The binding site on this X8 domain-containing protein from Dendrobium poses a mixed chemical problem. A strand exposes methionine and phenylalanine side chains, while the surrounding loops present charged, hydroxyl and amide groups. A binder, here a nanobody (VHH), has to cover the nonpolar surface while compensating polar groups for the water they lose.

Target sequence: MLQAKRWCIAYPGANPGNLQNDINNICSSIDCSSIQPGGSCYQPNDLVSHASVVFNLYYKAHSSQPSACNFGGDAMFSLSDPCKDQFSVTL

Starting nanobody: QVQLQESGGGLVQPGGSLRLSCAASGLTSGNYQMSWYRQAPGKERELVATTRLSGGFTQYADSVKGRFTISRDNAKNTVSLQMNSLKPEDTAVYYCNLDLFGIRKTKTYWGQGTQVTVSS

Predicted starting complex, target first:
Amino acid sequence: MLQAKRWCIAYPGANPGNLQNDINNICSSIDCSSIQPGGSCYQPNDLVSHASVVFNLYYKAHSSQPSACNFGGDAMFSLSDPCKDQFSVTL
Amino acid sequence: QVQLQESGGGLVQPGGSLRLSCAASGLTSGNYQMSWYRQAPGKERELVATTRLSGGFTQYADSVKGRFTISRDNAKNTVSLQMNSLKPEDTAVYYCNLDLFGIRKTKTYWGQGTQVTVSS
Repeated sequence: MLQAKRWCIAYPGANPGNLQNDINNICSSIDCSSIQPGGSCYQPNDLVSHASVVFNLYYKAHSSQPSACNFGGDAMFSLSDPCKDQFSVTL
Repeated sequence: QVQLQESGGGLVQPGGSLRLSCAASGLTSGNYQMSWYRQAPGKERELVATTRLSGGFTQYADSVKGRFTISRDNAKNTVSLQMNSLKPEDTAVYYCNLDLFGIRKTKTYWGQGTQVTVSS
């Protein structure tokens, strides 16, 4: 079955501590320099945006399989690239 | 054993409207996201509209913004896609999709698809 074009991002309602732990865990094995100061995905500088970039890096590194988009249930799918596209999430 | 059942497809003239429905059965409570995808002959399947049941998150593809509306009937675990101002380029098989975000893994379910044809 053909894969749909979509991105894996952080659910904005997720616990901030969990999102920070997810970032730390993923970035221990994947290059996350893009969300550091000076990186191309650093802005906007907030936790949900950075978690979204990192979640999507992991997802793409795992062949965009749905099972790779989970992170303790704190993930969701989006139509927008969390790095290239500005996105707005309303709670 | 979640099952998805689409309905509402058909043949319609340009400028017309159709309403698709997708009923989910076998669903327990949880964090899930319901979506409509479409696939035209010779094209990749594309995400058209998506809504997350909790949190109220909703997105549309740019090609359908202002014309399509995804809505939920929470009492019946049903999602609908109201399609207005239909164009020939909206012709495709439309698929209902559900992603259930469990603590340890995400489970994905697909419907069988329903054909929408927009033609004079």

All structures and binding outcomes described here come from computation, and none has been measured. Residues are numbered sequentially along each chain, without an antibody numbering scheme. Each design is built from, and compared with, the baseline: the best design up to that point.

## Design 1: N97→I

N97→I, at the base of CDR3, is predicted to be neutral, and the starting nanobody remains the baseline. The asparagine only grazes target R6, and the isoleucine makes no lasting contact, so little appears to be at stake in removing the amide.

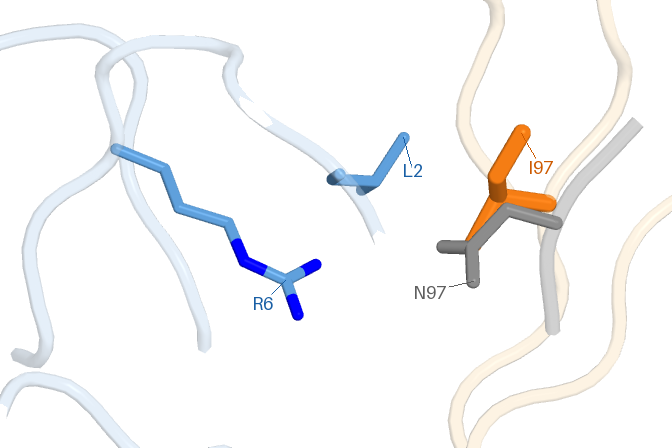
N97→I is shown with target L2 and R6, with the old side chain gray, the new one orange and target residues blue. Here and below, any dashes link polar atoms that lie close in one sampled model; some don't hold up in repeat predictions, and the text doesn't count them.

## Design 2: T108→S

The CDR3 replacement T108→S leaves predicted affinity about the same and is not retained. Serine rests against target P66, which threonine only brushes, but this closer contact brings no evident advantage.

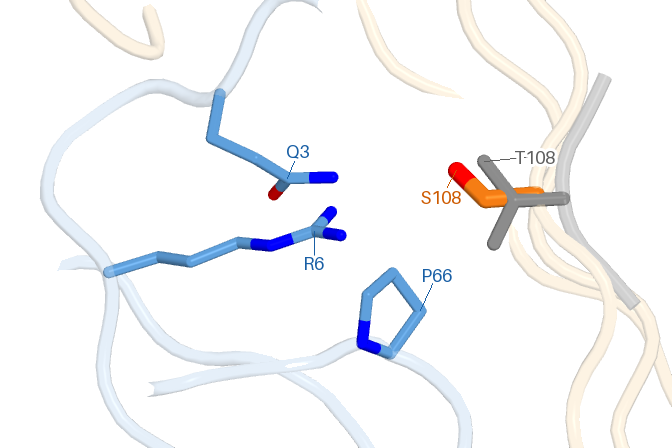
T108→S is shown with target Q3, R6 and P66.

## Design 3: S54→D/Q59→F/D99→Q

S54→D/Q59→F/D99→Q is strongly disfavored by the calculation. In the baseline, CDR2 residue S54 skims target Y11, and Q59 hydrogen-bonds to target S78 and the L79 backbone. In CDR3, D99 forms a salt bridge with target R6 and lies against F77. The variant has no reliable binding geometry. Losing the glutamine's hydrogen bonds or the charge at 99 could be responsible, but the effects cannot be separated.

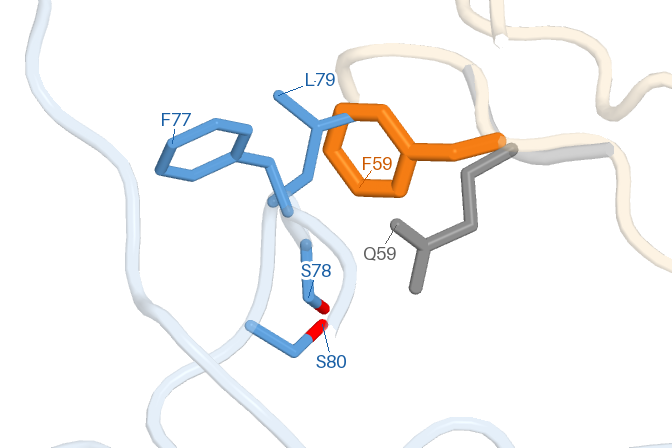
Q59→F is shown with target F77, S78, L79 and S80, with the variant laid onto the baseline pose.

## Design 4: D99→K

With D99→K alone, predicted affinity falls sharply, and the complex cannot be modelled with confidence. Lysine puts a positive charge where aspartate pairs with target R6, probably turning attraction into repulsion.

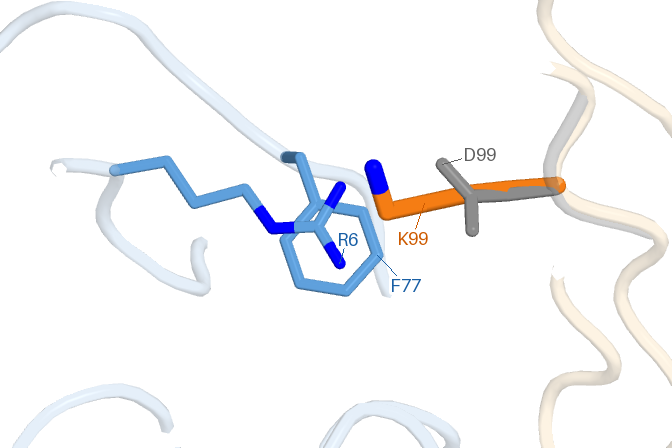
D99→K is shown with target R6 and F77, with the variant laid onto the baseline pose.

## Design 5: N31→R/F101→P/I103→W

N31→R/F101→P/I103→W gives a far poorer predicted binder. N31 in CDR1 and I103 in CDR3 are peripheral, near the target loop around G73, whereas binder F101 covers target strand residues A75, M76 and F77. Proline removes that aromatic cover and constrains the CDR3 backbone. This is a plausible cause, although no dependable pose is available and the two bulkier replacements may contribute.

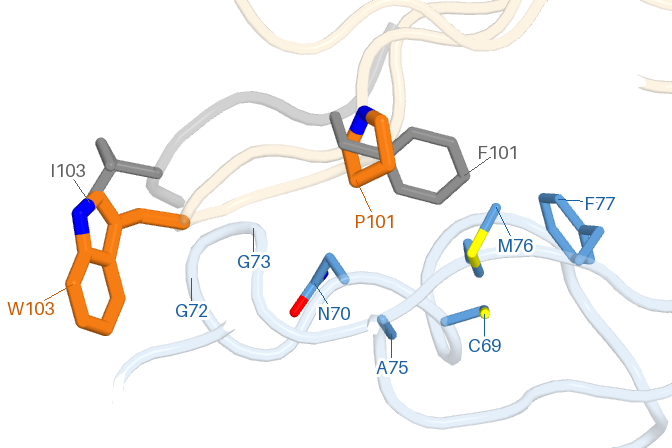
F101→P/I103→W is shown with target residues including N70, G73, M76 and F77.

## Design 6: F57→T/Q59→D/D99→T

The combination F57→T/Q59→D/D99→T is predicted to be highly deleterious. Baseline F57, in CDR2, sits against target M76 and V89, and threonine offers much less nonpolar surface. The other replacements shorten and charge the side chain facing target S78 and remove the acid facing R6. With the variant's placement uncertain, no single loss can be blamed.

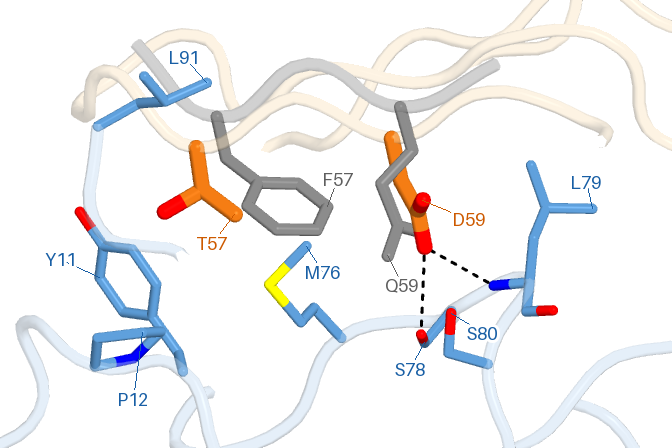
F57→T/Q59→D is shown with target residues including Y11, M76, S78 and L79.

## Design 7: S54→L/F101→Y/T106→I

For S54→L/F101→Y/T106→I, predicted affinity drops steeply and no convincing pose emerges. In CDR3, T106 hydrogen-bonds to target N70 and the C69 backbone, which an isoleucine side chain cannot do. Tyrosine keeps the ring at 101 but adds a hydroxyl that may be hard to accommodate, and leucine adds bulk near target Y11. Any of these could contribute.

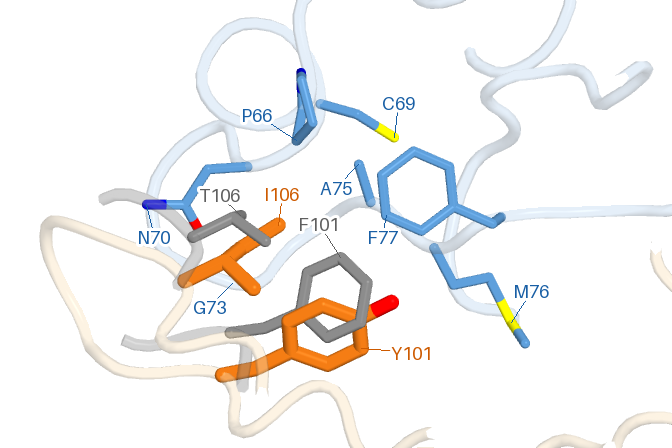
F101→Y/T106→I is shown with target residues including C69, N70, M76 and F77.

## Design 8: G55→D/F57→W/F101→S

G55→D/F57→W/F101→S is predicted to be very harmful, so the starting nanobody is still the baseline. CDR2 gains a charge near target Y11 and L91 and a larger ring near M76, while CDR3 loses the ring covering the target strand. The pose is again unresolved. A need for F101 would fit designs 5 and 7 as well, but that position is never changed alone.

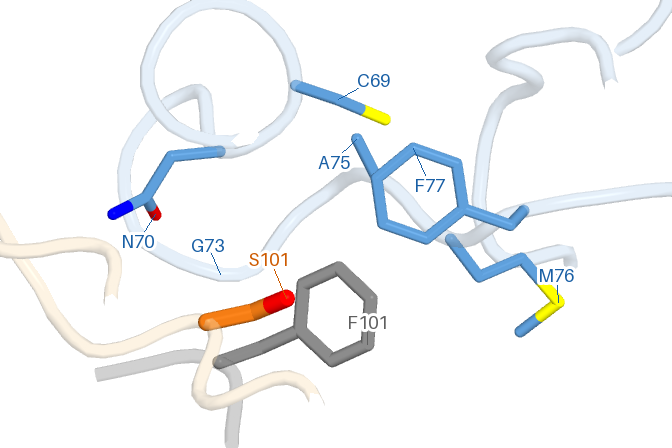
F101→S is shown with target residues including A75, M76 and F77.

## Design 9: G102→A

G102→A, in CDR3, is favored by the calculation and becomes the baseline. Both residues hydrogen-bond to target N70 through their backbone. Elsewhere, binder R52 loses its bond to the target A75 backbone, and binder F57 loses contact with target V89, so the contacts do not explain the gain. Alanine, being less flexible than glycine, may help hold the loop in its binding shape.

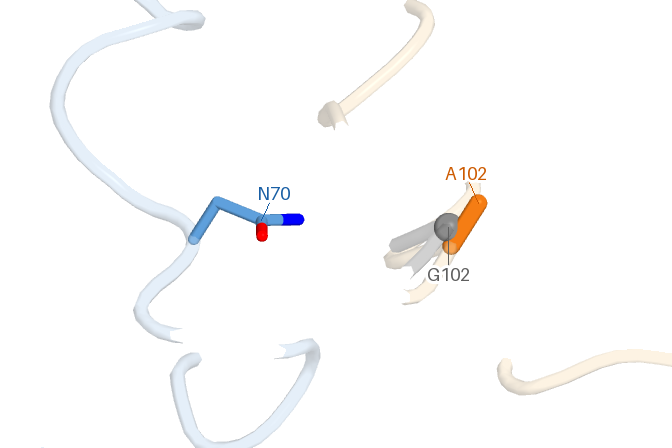
G102→A is shown with target N70.

## Design 10: R52→K/D99→W/K105→S

R52→K/D99→W/K105→S is a much poorer predicted binder than the new baseline. K52 in CDR2 preserves contact with target Y11 and M76, and S105 in CDR3 keeps the backbone bond to target N70. W99 lies against target P66 and F77 but gives up the salt bridge, and framework Y37 loses its hydrogen bond to target R6 and its contact with A4. Leaving R6 without these partners is the likeliest cause, consistent with design 4.

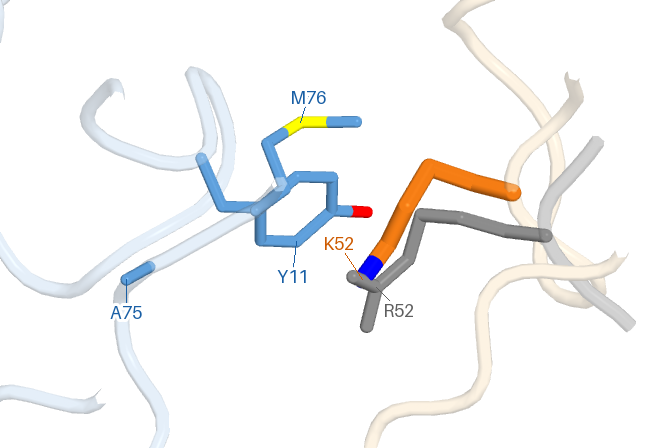
R52→K is shown with target Y11, A75 and M76.

## Design 11: R52→G

Predicted affinity falls with R52→G. Arginine lies against target Y11 and M76, whereas glycine scarcely reaches M76. Binder L53 gains contact with Y11, apparently too little to make up for the missing side chain.

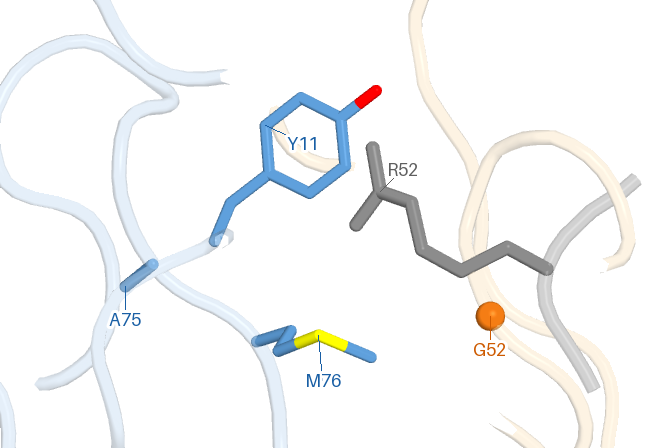
R52→G is shown with target Y11, A75 and M76.

## Design 12: Q59→K

The single replacement Q59→K is heavily disfavored by the calculation. In this baseline, glutamine hydrogen-bonds to target S78, S80 and the L79 backbone. Its amide can both donate and accept, whereas lysine only donates and adds a charge. That mismatch is a reasonable explanation, though the variant has no trustworthy pose to inspect.

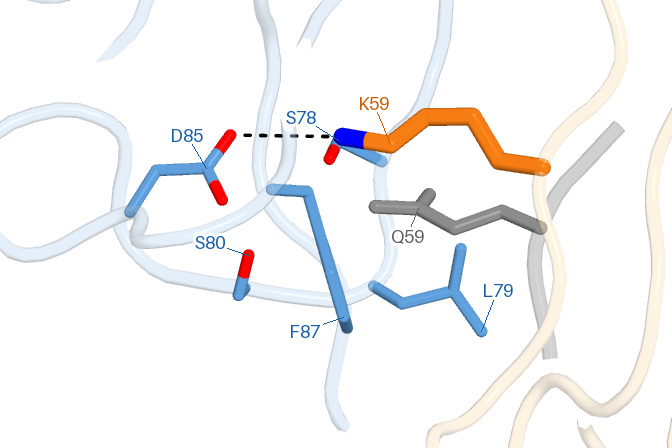
Q59→K is shown with target S78, L79, S80, D85 and F87.

## Design 13: R52→Y/D99→E/I103→R

R52→Y/D99→E/I103→R is predicted to be beneficial, and all three replacements join A102 in the baseline. Y52 maintains contact with target Y11 and M76, E99 keeps the salt bridge to target R6 and the contact with F77, and R103 stays at the fringe of target N70, G72 and G73. Framework R45 gains contact with target L2, while binder Q33 loses target M76 and binder K105 loses its backbone bond to N70.

An aromatic ring may fit the nonpolar patch better, or the longer acid may reach R6 more easily. The contacts do not settle which replacement matters.

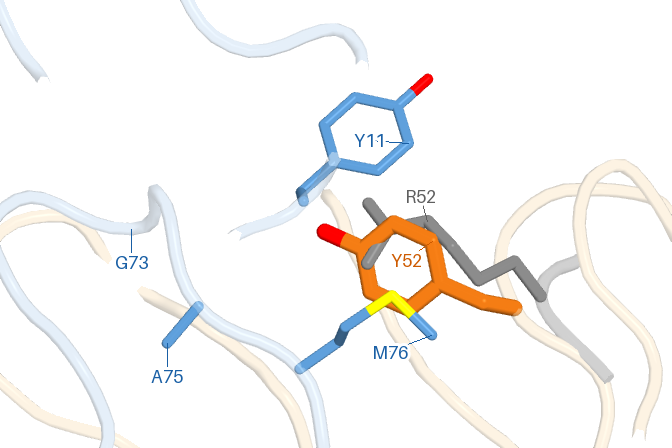
R52→Y is shown with target Y11, G73, A75 and M76.

## Design 14: A102→M

A102→M is predicted to be harmless but offers no gain, so alanine stays. The backbone bond to target N70 persists. Binder K105 regains its bond to N70 and T106 engages target P66, while binder F101 loses target A75 and M76. These shifts may cancel, and the tolerance for methionine suggests that the backbone matters more here than side-chain size.

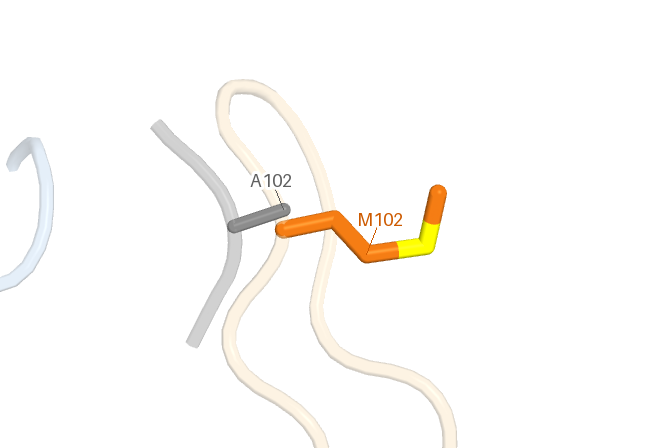
A102→M is shown with no target residue close enough to be drawn.

## Design 15: G55→I

With G55→I, predicted affinity rises, and the replacement is carried forward. The baseline glycine has no persistent contact, whereas isoleucine nestles against target Y11, P12 and M76. Its branched hydrocarbon probably helps by extending the nonpolar surface that CDR2 already buries with Y52 and F57.

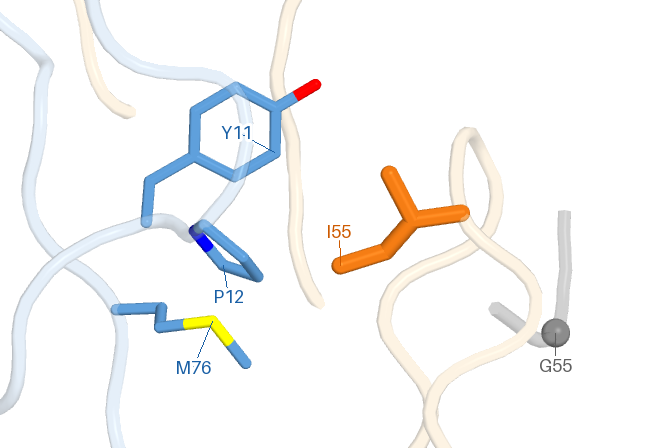
G55→I is shown with target Y11, P12 and M76, with the old binder laid onto the new pose.

## Design 16: Q59→N

Q59→N yields a poorer predicted binder, and glutamine is kept. Asparagine retains the hydrogen bonds to target S78 and the L79 backbone but loses the bond to S80 and the close fit against S78. Framework L47 gains contact with target R6. The amide chemistry is unchanged, so shorter reach is the likely weakness.

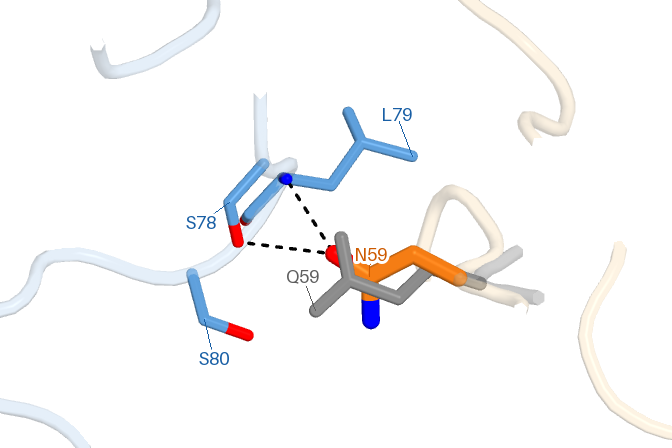
Q59→N is shown with target S78, L79 and S80.

## The resulting interface

The best design overall is design 15, which carries R52→Y/G55→I/D99→E/G102→A/I103→R. It is a far better predicted binder than the starting nanobody, and its interface is modelled with confidence.

Final sequence: QVQLQESGGGLVQPGGSLRLSCAASGLTSGNYQMSWYRQAPGKERELVATTYLSIGFTQYADSVKGRFTISRDNAKNTVSLQMNSLKPEDTAVYYCNLELFARRKTKTYWGQGTQVTVSS

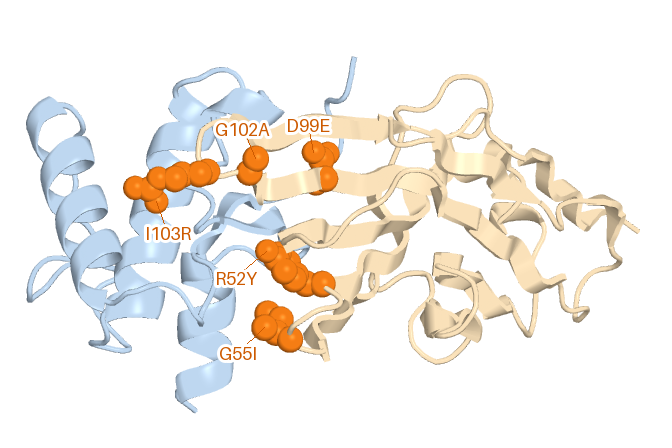
The whole final complex is shown with the target pale blue, the binder pale orange and the side chains that differ from the start as orange spheres.

The predictions favor a nonpolar center held between well-matched polar contacts. Aromatic or branched side chains at binder positions 52, 55 and 57 cover the patch formed by target Y11, P12 and M76, and binder F101 covers the target strand from A75 to F77. Around them, the calculation prefers an acid at 99 for target R6 and glutamine at 59 for target S78 to S80. Target N70 is met by binder T106 and the backbone of residue 102, where alanine is favored over glycine. Binder Q33 and framework Y37, R45, L47 and W110 also make contacts but are untested.

The clearest things to avoid, on these predictions, are lysine at 59 or 99, a shorter amide at 59 and loss of the side chain at 52. Uncharged residues at 99 and replacements of F57, F101 or T106 also look risky, although that evidence comes only from combined changes.